Scientist: The target is ribosome-binding factor A from Candidatus Terrybacteria: MDRAKIKKKERLISLLAEIGGSFVRFEVDPNAMVTVTRTELSDDSRTVKFLVSIFPKNKEREILARLNKKNSVFKNYLKAKTRMKFLPSAFFDLDRSWEVELKIGSIKI

The starting binder is a nanobody: QVQLQESGGGLVQAGGSLRLSCAASGNNFSRGIYGWYRQAPGKEREFVAAIYVKGYTRYADSVKGRFTISRDNAKNTVYLQMNSLKPEDTAVYYCASVQDQYWGQGTQVTVSS

How does it sit?

Colleague: All structures and binding effects here are computed predictions, and none is measured. With each chain numbered sequentially, binder Tyr37, Phe47, Ala50 and Val98 cover target Met33, while binder Tyr37, Ala96, Val98, Gln101 and Trp103 surround target Phe55. Binder Ile33 and Tyr52 rest on target Thr35, and binder Tyr52 and Tyr56 on target Arg25. Hydrogen bonds link binder Tyr37 and Phe47 to target Asn31, and binder Arg58 and Gln101 to the target's backbone.

Scientist: Should the first trial, p.Tyr34Trp + p.Gly35Ser, be considered a downgrade from the start?

Colleague: Yes, a large predicted downgrade. Both CDR1 residues originally graze target Met33, and the variant cannot be placed reliably. The added bulk may crowd the nanobody's fold, but neither mutation can be singled out.

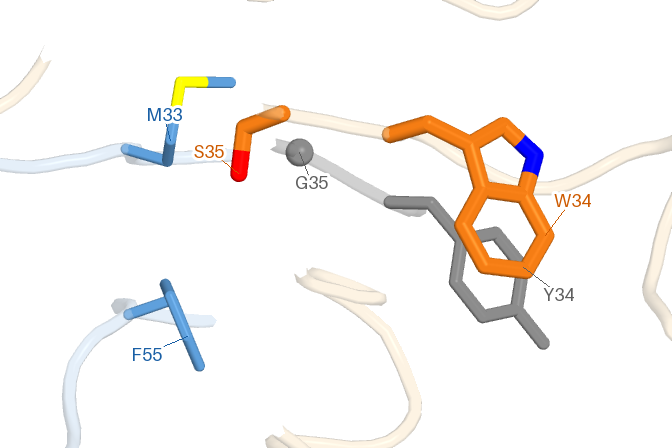
The p.Tyr34Trp + p.Gly35Ser mutations, old side chains gray and new ones orange, with target Met33 and Phe55 in blue. Only one of the repeated predictions is pictured each time, with dashes for its possible hydrogen bonds; the text goes by what most predictions agree on, which may be fewer bonds.

Scientist: Does p.Tyr34Pro weaken or strengthen binding?

Colleague: It greatly weakens predicted binding. Proline has no stable contact, and the nanobody shifts. Binder Arg45 and Phe47 reach target Phe55, but the hydrogen bonds to target Asn31 disappear. Proline may distort the supporting backbone.

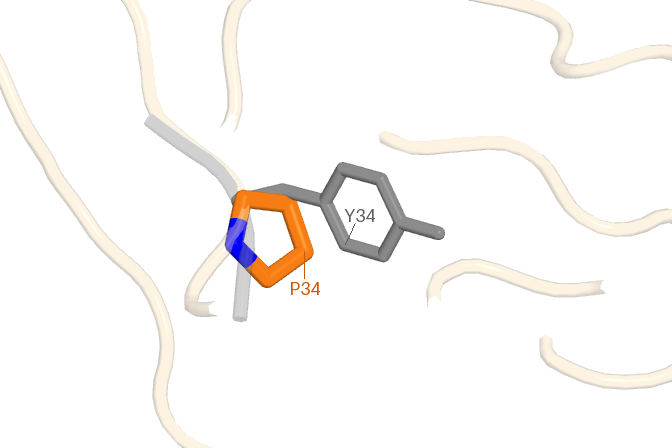
The p.Tyr34Pro site, with the old binder laid onto the new pose and no target residue near enough to draw.

Scientist: Is p.Tyr52Leu an upgrade over the incumbent, our best design so far?

Colleague: No, it's a steep predicted downgrade. This CDR2 tyrosine lies against target Arg25 and Thr35, and with leucine no dependable arrangement emerges. A branched, purely nonpolar side chain may suit those polar neighbours poorly.

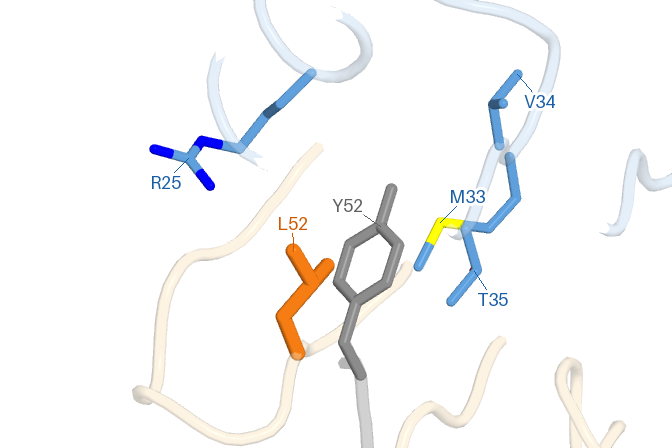
The p.Tyr52Leu mutation beside target Arg25, Met33, Val34 and Thr35.

Scientist: Would p.Ile33Arg + p.Asp100Arg count as a downgrade?

Colleague: Yes, a severe one in the predictions. Binder Ile33 sits on target Thr35 and binder Asp100 brushes target Leu102, whereas the variant has no convincing placement. Long, positive side chains may fit badly at either site.

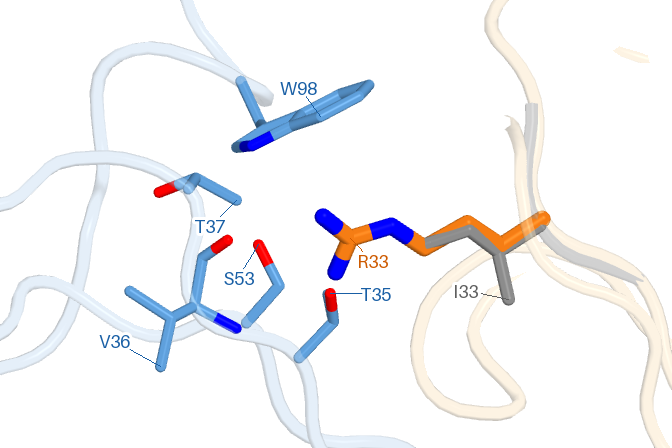
The p.Ile33Arg mutation laid onto the earlier pose, with target Thr35, Val36, Thr37, Ser53 and Trp98.

Scientist: Does p.Arg58Pro weaken or strengthen binding?

Colleague: It sharply weakens modelled binding, leaving the pose uncertain. The CDR2 arginine donates hydrogen bonds to the backbone of target Pro30 and Ala32. Proline cannot, which plausibly contributes.

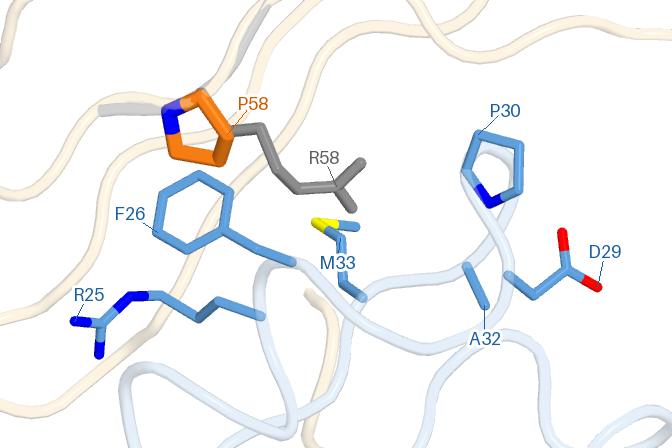
The p.Arg58Pro mutation laid onto the earlier pose, near target Arg25, Phe26, Pro30 and Ala32.

Scientist: Is p.Tyr56Phe + p.Arg58Leu an upgrade?

Colleague: No, it's a large computed downgrade, with no trustworthy pose. Phenylalanine keeps the ring that meets target Arg25, but leucine cannot replace arginine's bonds to target Pro30 and Ala32. That fits the previous trial, though the lost tyrosine hydroxyl could also matter.

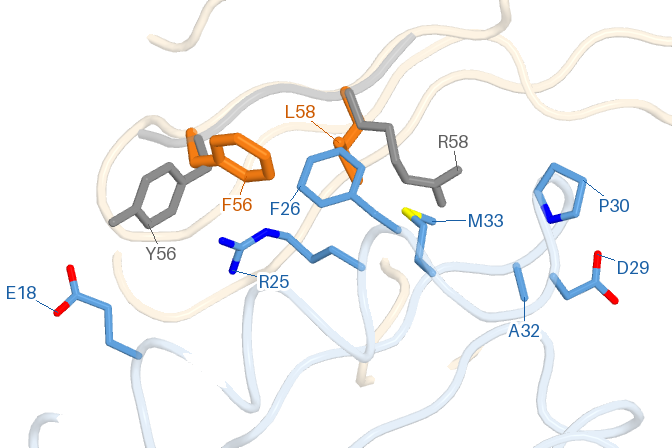
The p.Tyr56Phe + p.Arg58Leu mutations laid onto the earlier pose, near target Glu18, Arg25, Pro30 and Ala32.

Scientist: Should we consider p.Ile33Ala + p.Ser97Ala a downgrade?

Colleague: No, a predicted upgrade, and both mutations carry forward. Binder residue 33 trades packing against target Thr35 for a light touch on target Met33, while binder residue 97 still skims target Phe55. Binder Tyr52 gains contact with target Met33 as binder Tyr37 loses it, and binder Val98 reaches target Ser53. Smaller side chains may let the neighbours settle, but the credit cannot be divided.

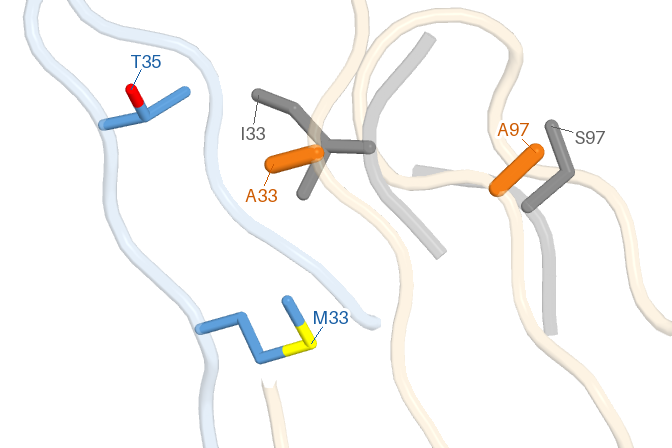
The p.Ile33Ala + p.Ser97Ala mutations with target Met33 and Thr35.

Scientist: On this new incumbent, does p.Tyr34Leu weaken or strengthen binding?

Colleague: It weakens predicted binding. Either side chain only grazes target Met33, which now meets binder Tyr37 instead of Tyr52, and binder Val98 adds contact with target Ile54. These exchanges don't clearly explain the loss.

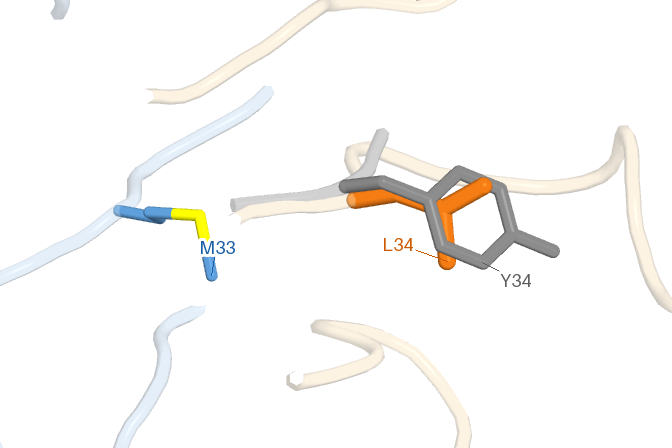
The p.Tyr34Leu mutation beside target Met33.

Scientist: Is p.Ala33Ile + p.Tyr52Phe an upgrade?

Colleague: No, it's a major predicted downgrade, without a reliable pose. It restores bulk at binder position 33 and removes the hydroxyl from the ring lying against target Arg25, Met33 and Thr35. Either change could contribute.

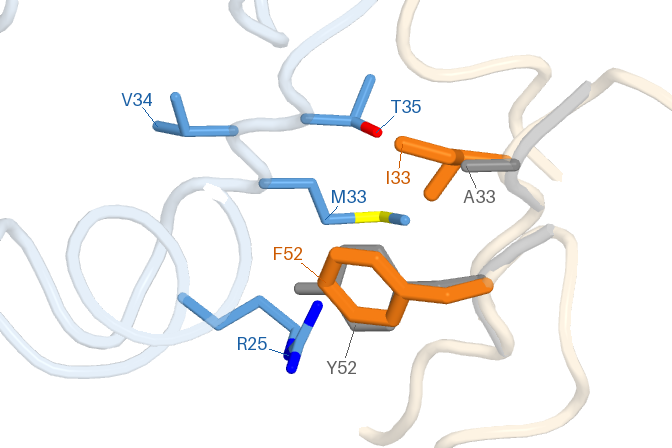
The p.Ala33Ile + p.Tyr52Phe mutations laid onto the earlier pose, with target Arg25, Met33, Val34 and Thr35.

Scientist: Does p.Gly35His + p.Tyr52Ile amount to a downgrade?

Colleague: Yes, a large modelled one, and the placement becomes doubtful. Histidine adds a ring where glycine just reaches target Met33, while isoleucine removes the ring against target Arg25, Met33 and Thr35. Crowding and lost polarity are both possible causes.

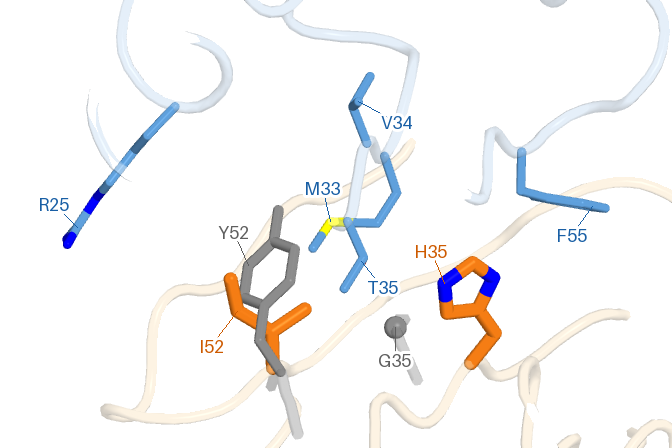
The p.Gly35His + p.Tyr52Ile mutations with target Arg25, Met33, Val34, Thr35 and Phe55.

Scientist: Does p.Ala50Pro weaken or strengthen binding?

Colleague: It greatly weakens predicted binding. Proline keeps alanine's contact with target Met33, and binder Tyr52 gains a hydrogen bond to the backbone of target Val34. However, binder Tyr37 and Phe47 lose theirs to target Asn31, perhaps because proline strains the nanobody's strand.

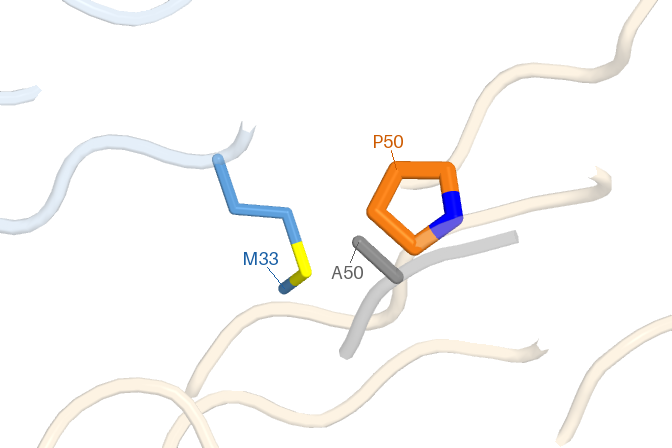
The p.Ala50Pro mutation beside target Met33.

Scientist: Is p.Tyr52Trp + p.Gln99Leu an upgrade?

Colleague: No, it's a computed downgrade. Tryptophan keeps tyrosine's packing and adds hydrogen bonds to target Thr35 and the Val34 backbone. Leucine, like glutamine, lies against target Trp98. Binder Phe47, though, loses its bond to target Asn31 and its contact with target Met33, which together may outweigh the gains. Neither mutation is tested alone.

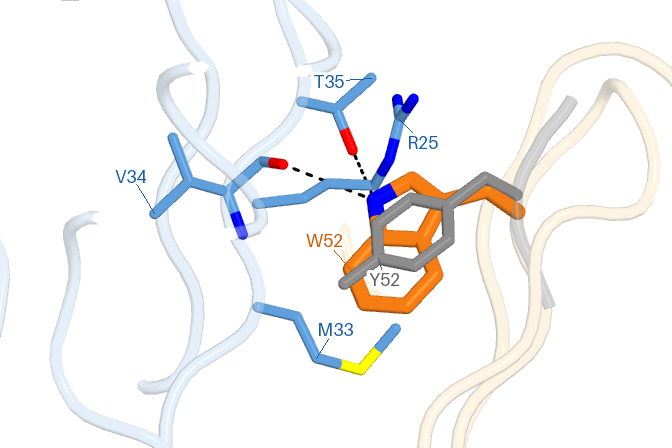
The p.Tyr52Trp mutation with target Arg25, Met33, Val34 and Thr35.

Scientist: Should p.Gln101Tyr be considered a downgrade?

Colleague: Yes, a predicted downgrade. In CDR3, tyrosine keeps glutamine's bond to the backbone of target Ile54, spreads onto target Ser53 and Phe55, and bonds to target Glu60. It gives up the backbone bond to target Lys57, which may be worth more than the broader contact.

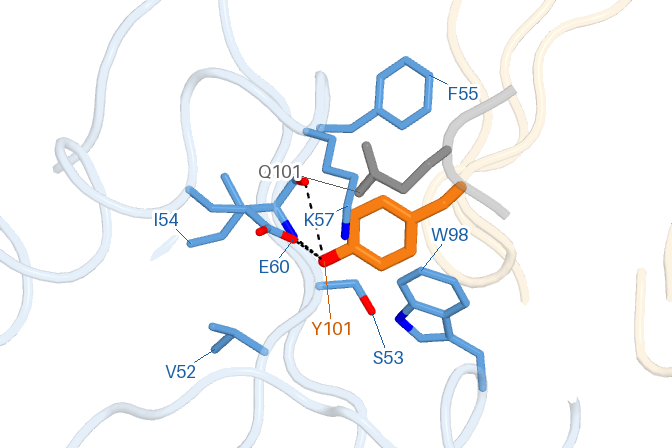
The p.Gln101Tyr mutation among target Ser53, Ile54, Phe55, Lys57, Glu60 and Trp98.

Scientist: Does p.Ala50Met weaken or strengthen binding?

Colleague: It severely weakens expected binding, and no credible pose remains. Alanine's methyl group already meets target Met33, so a long side chain probably lacks room.

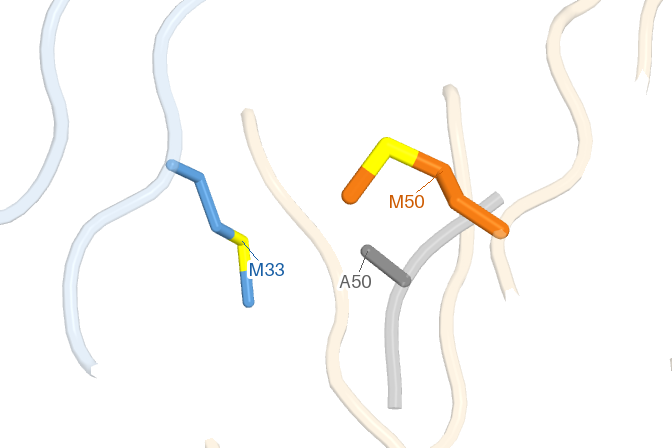
The p.Ala50Met mutation beside target Met33.

Scientist: Is p.Ala50Asn an upgrade?

Colleague: No, it's another large predicted downgrade with an unresolved placement. Asparagine brings a bigger, polar group toward nonpolar target Met33. Together with proline and methionine, it suggests this site needs something small that leaves the backbone undisturbed.

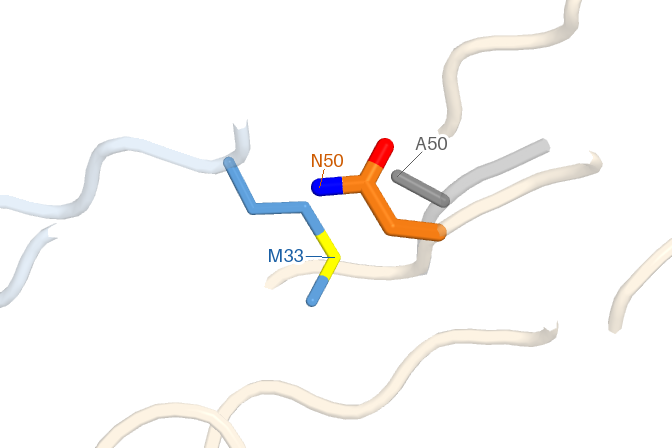
The p.Ala50Asn mutation beside target Met33.

Scientist: Would you call p.Tyr52Gln a downgrade?

Colleague: No, essentially a lateral move in the predictions, so the incumbent stays. Glutamine loses tyrosine's packing against target Arg25 and Met33 but hydrogen-bonds to target Thr35 and the Val34 backbone. Binder Tyr37 regains target Met33, while binder Phe47 loses its bond to target Asn31. The gains and losses seem to balance.

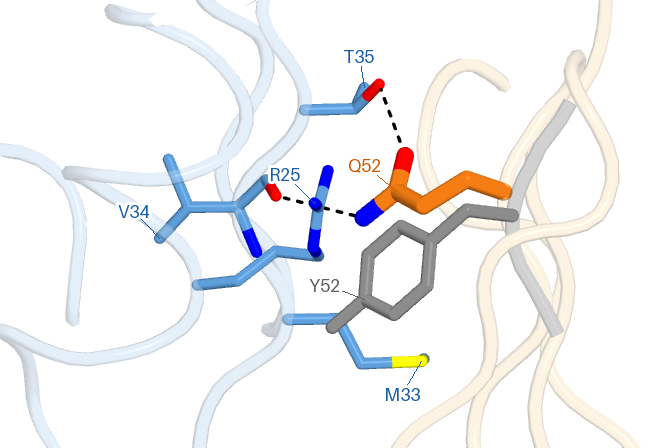
The p.Tyr52Gln mutation with target Arg25, Met33, Val34 and Thr35.

Scientist: Does p.Gly55Asp weaken or strengthen binding?

Colleague: It strengthens predicted binding and joins the incumbent. Neither glycine nor aspartate holds a lasting contact with the target, so contacts don't explain the gain. An effect on the shape or charge of CDR2 is conceivable.

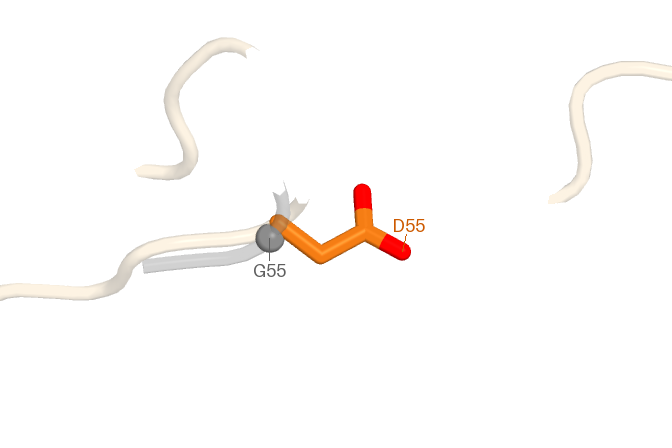
The p.Gly55Asp site, with no target residue near enough to draw.

Scientist: Is p.Val98Ile an upgrade over that incumbent?

Colleague: No, it's a steep modelled downgrade, with no dependable pose. The CDR3 valine nestles among target Met33, Ser53 and Phe55, where even one extra carbon may be too much.

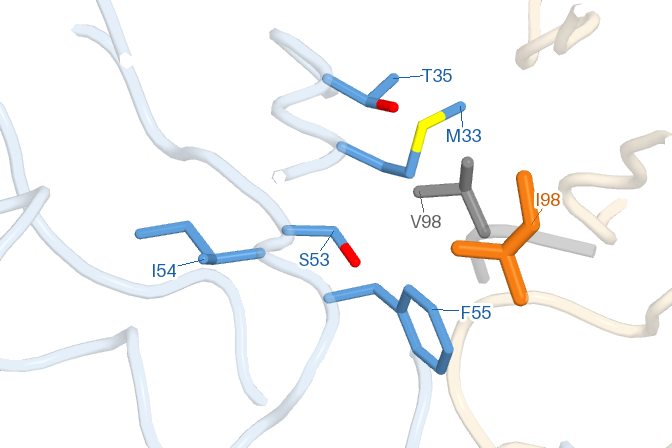
The p.Val98Ile mutation among target Met33, Thr35, Ser53, Ile54 and Phe55.

Scientist: Should p.Tyr56Lys + p.Ala97Leu be considered a downgrade?

Colleague: Yes, a large predicted one, and the variant cannot be positioned with confidence. In the incumbent, binder Tyr56 bonds to target Glu18 and leans on target Arg25, while binder Ala97 skims target Phe55. Lysine might repel that arginine, or leucine might crowd CDR3; this trial cannot distinguish them.

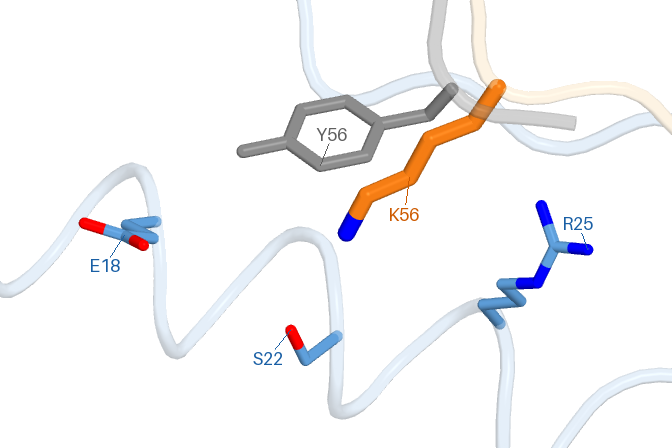
The p.Tyr56Lys mutation with target Glu18, Ser22 and Arg25.

Scientist: Which design comes out best overall?

Colleague: The one carrying p.Ile33Ala + p.Gly55Asp + p.Ser97Ala: QVQLQESGGGLVQAGGSLRLSCAASGNNFSRGAYGWYRQAPGKEREFVAAIYVKDYTRYADSVKGRFTISRDNAKNTVYLQMNSLKPEDTAVYYCAAVQDQYWGQGTQVTVSS

Its predicted binding is far better than the start's, with moderate confidence in the interface. In this model, binder Lys54 forms a salt bridge with target Glu18, binder Ala33 rests on target Thr35, and binder Arg58 also engages target Phe26 and the Arg25 backbone.

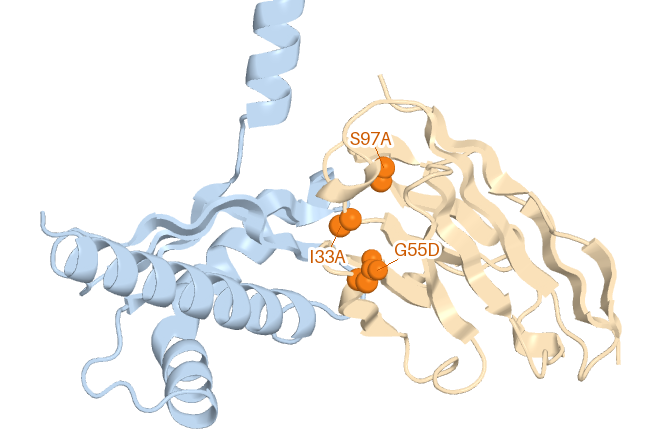
The whole final complex, target pale blue and binder pale orange, with side chains that differ from the start as orange spheres.

Scientist: So what does this target want from a binder?

Colleague: The predictions favor a closely fitted, largely nonpolar cover over target Met33 and Phe55, made of the binder's aromatic Tyr37, Phe47 and Trp103 and its compact Ala50, Ala96 and Val98. Around that, they favor hydrogen bonds to the target's backbone from binder Tyr37, Arg58 and Gln101, with binder Lys54 and Tyr56 facing target Glu18.

Within the binder, position 52 does about equally well with tyrosine or glutamine, both able to hydrogen-bond. Alanines at 33 and 97 are favored as a pair, as is aspartate at 55. The predictions argue against enlarging positions 50 or 98, replacing Tyr34, putting proline at 34, 50 or 58, and trading a backbone bond at 101 for broader packing.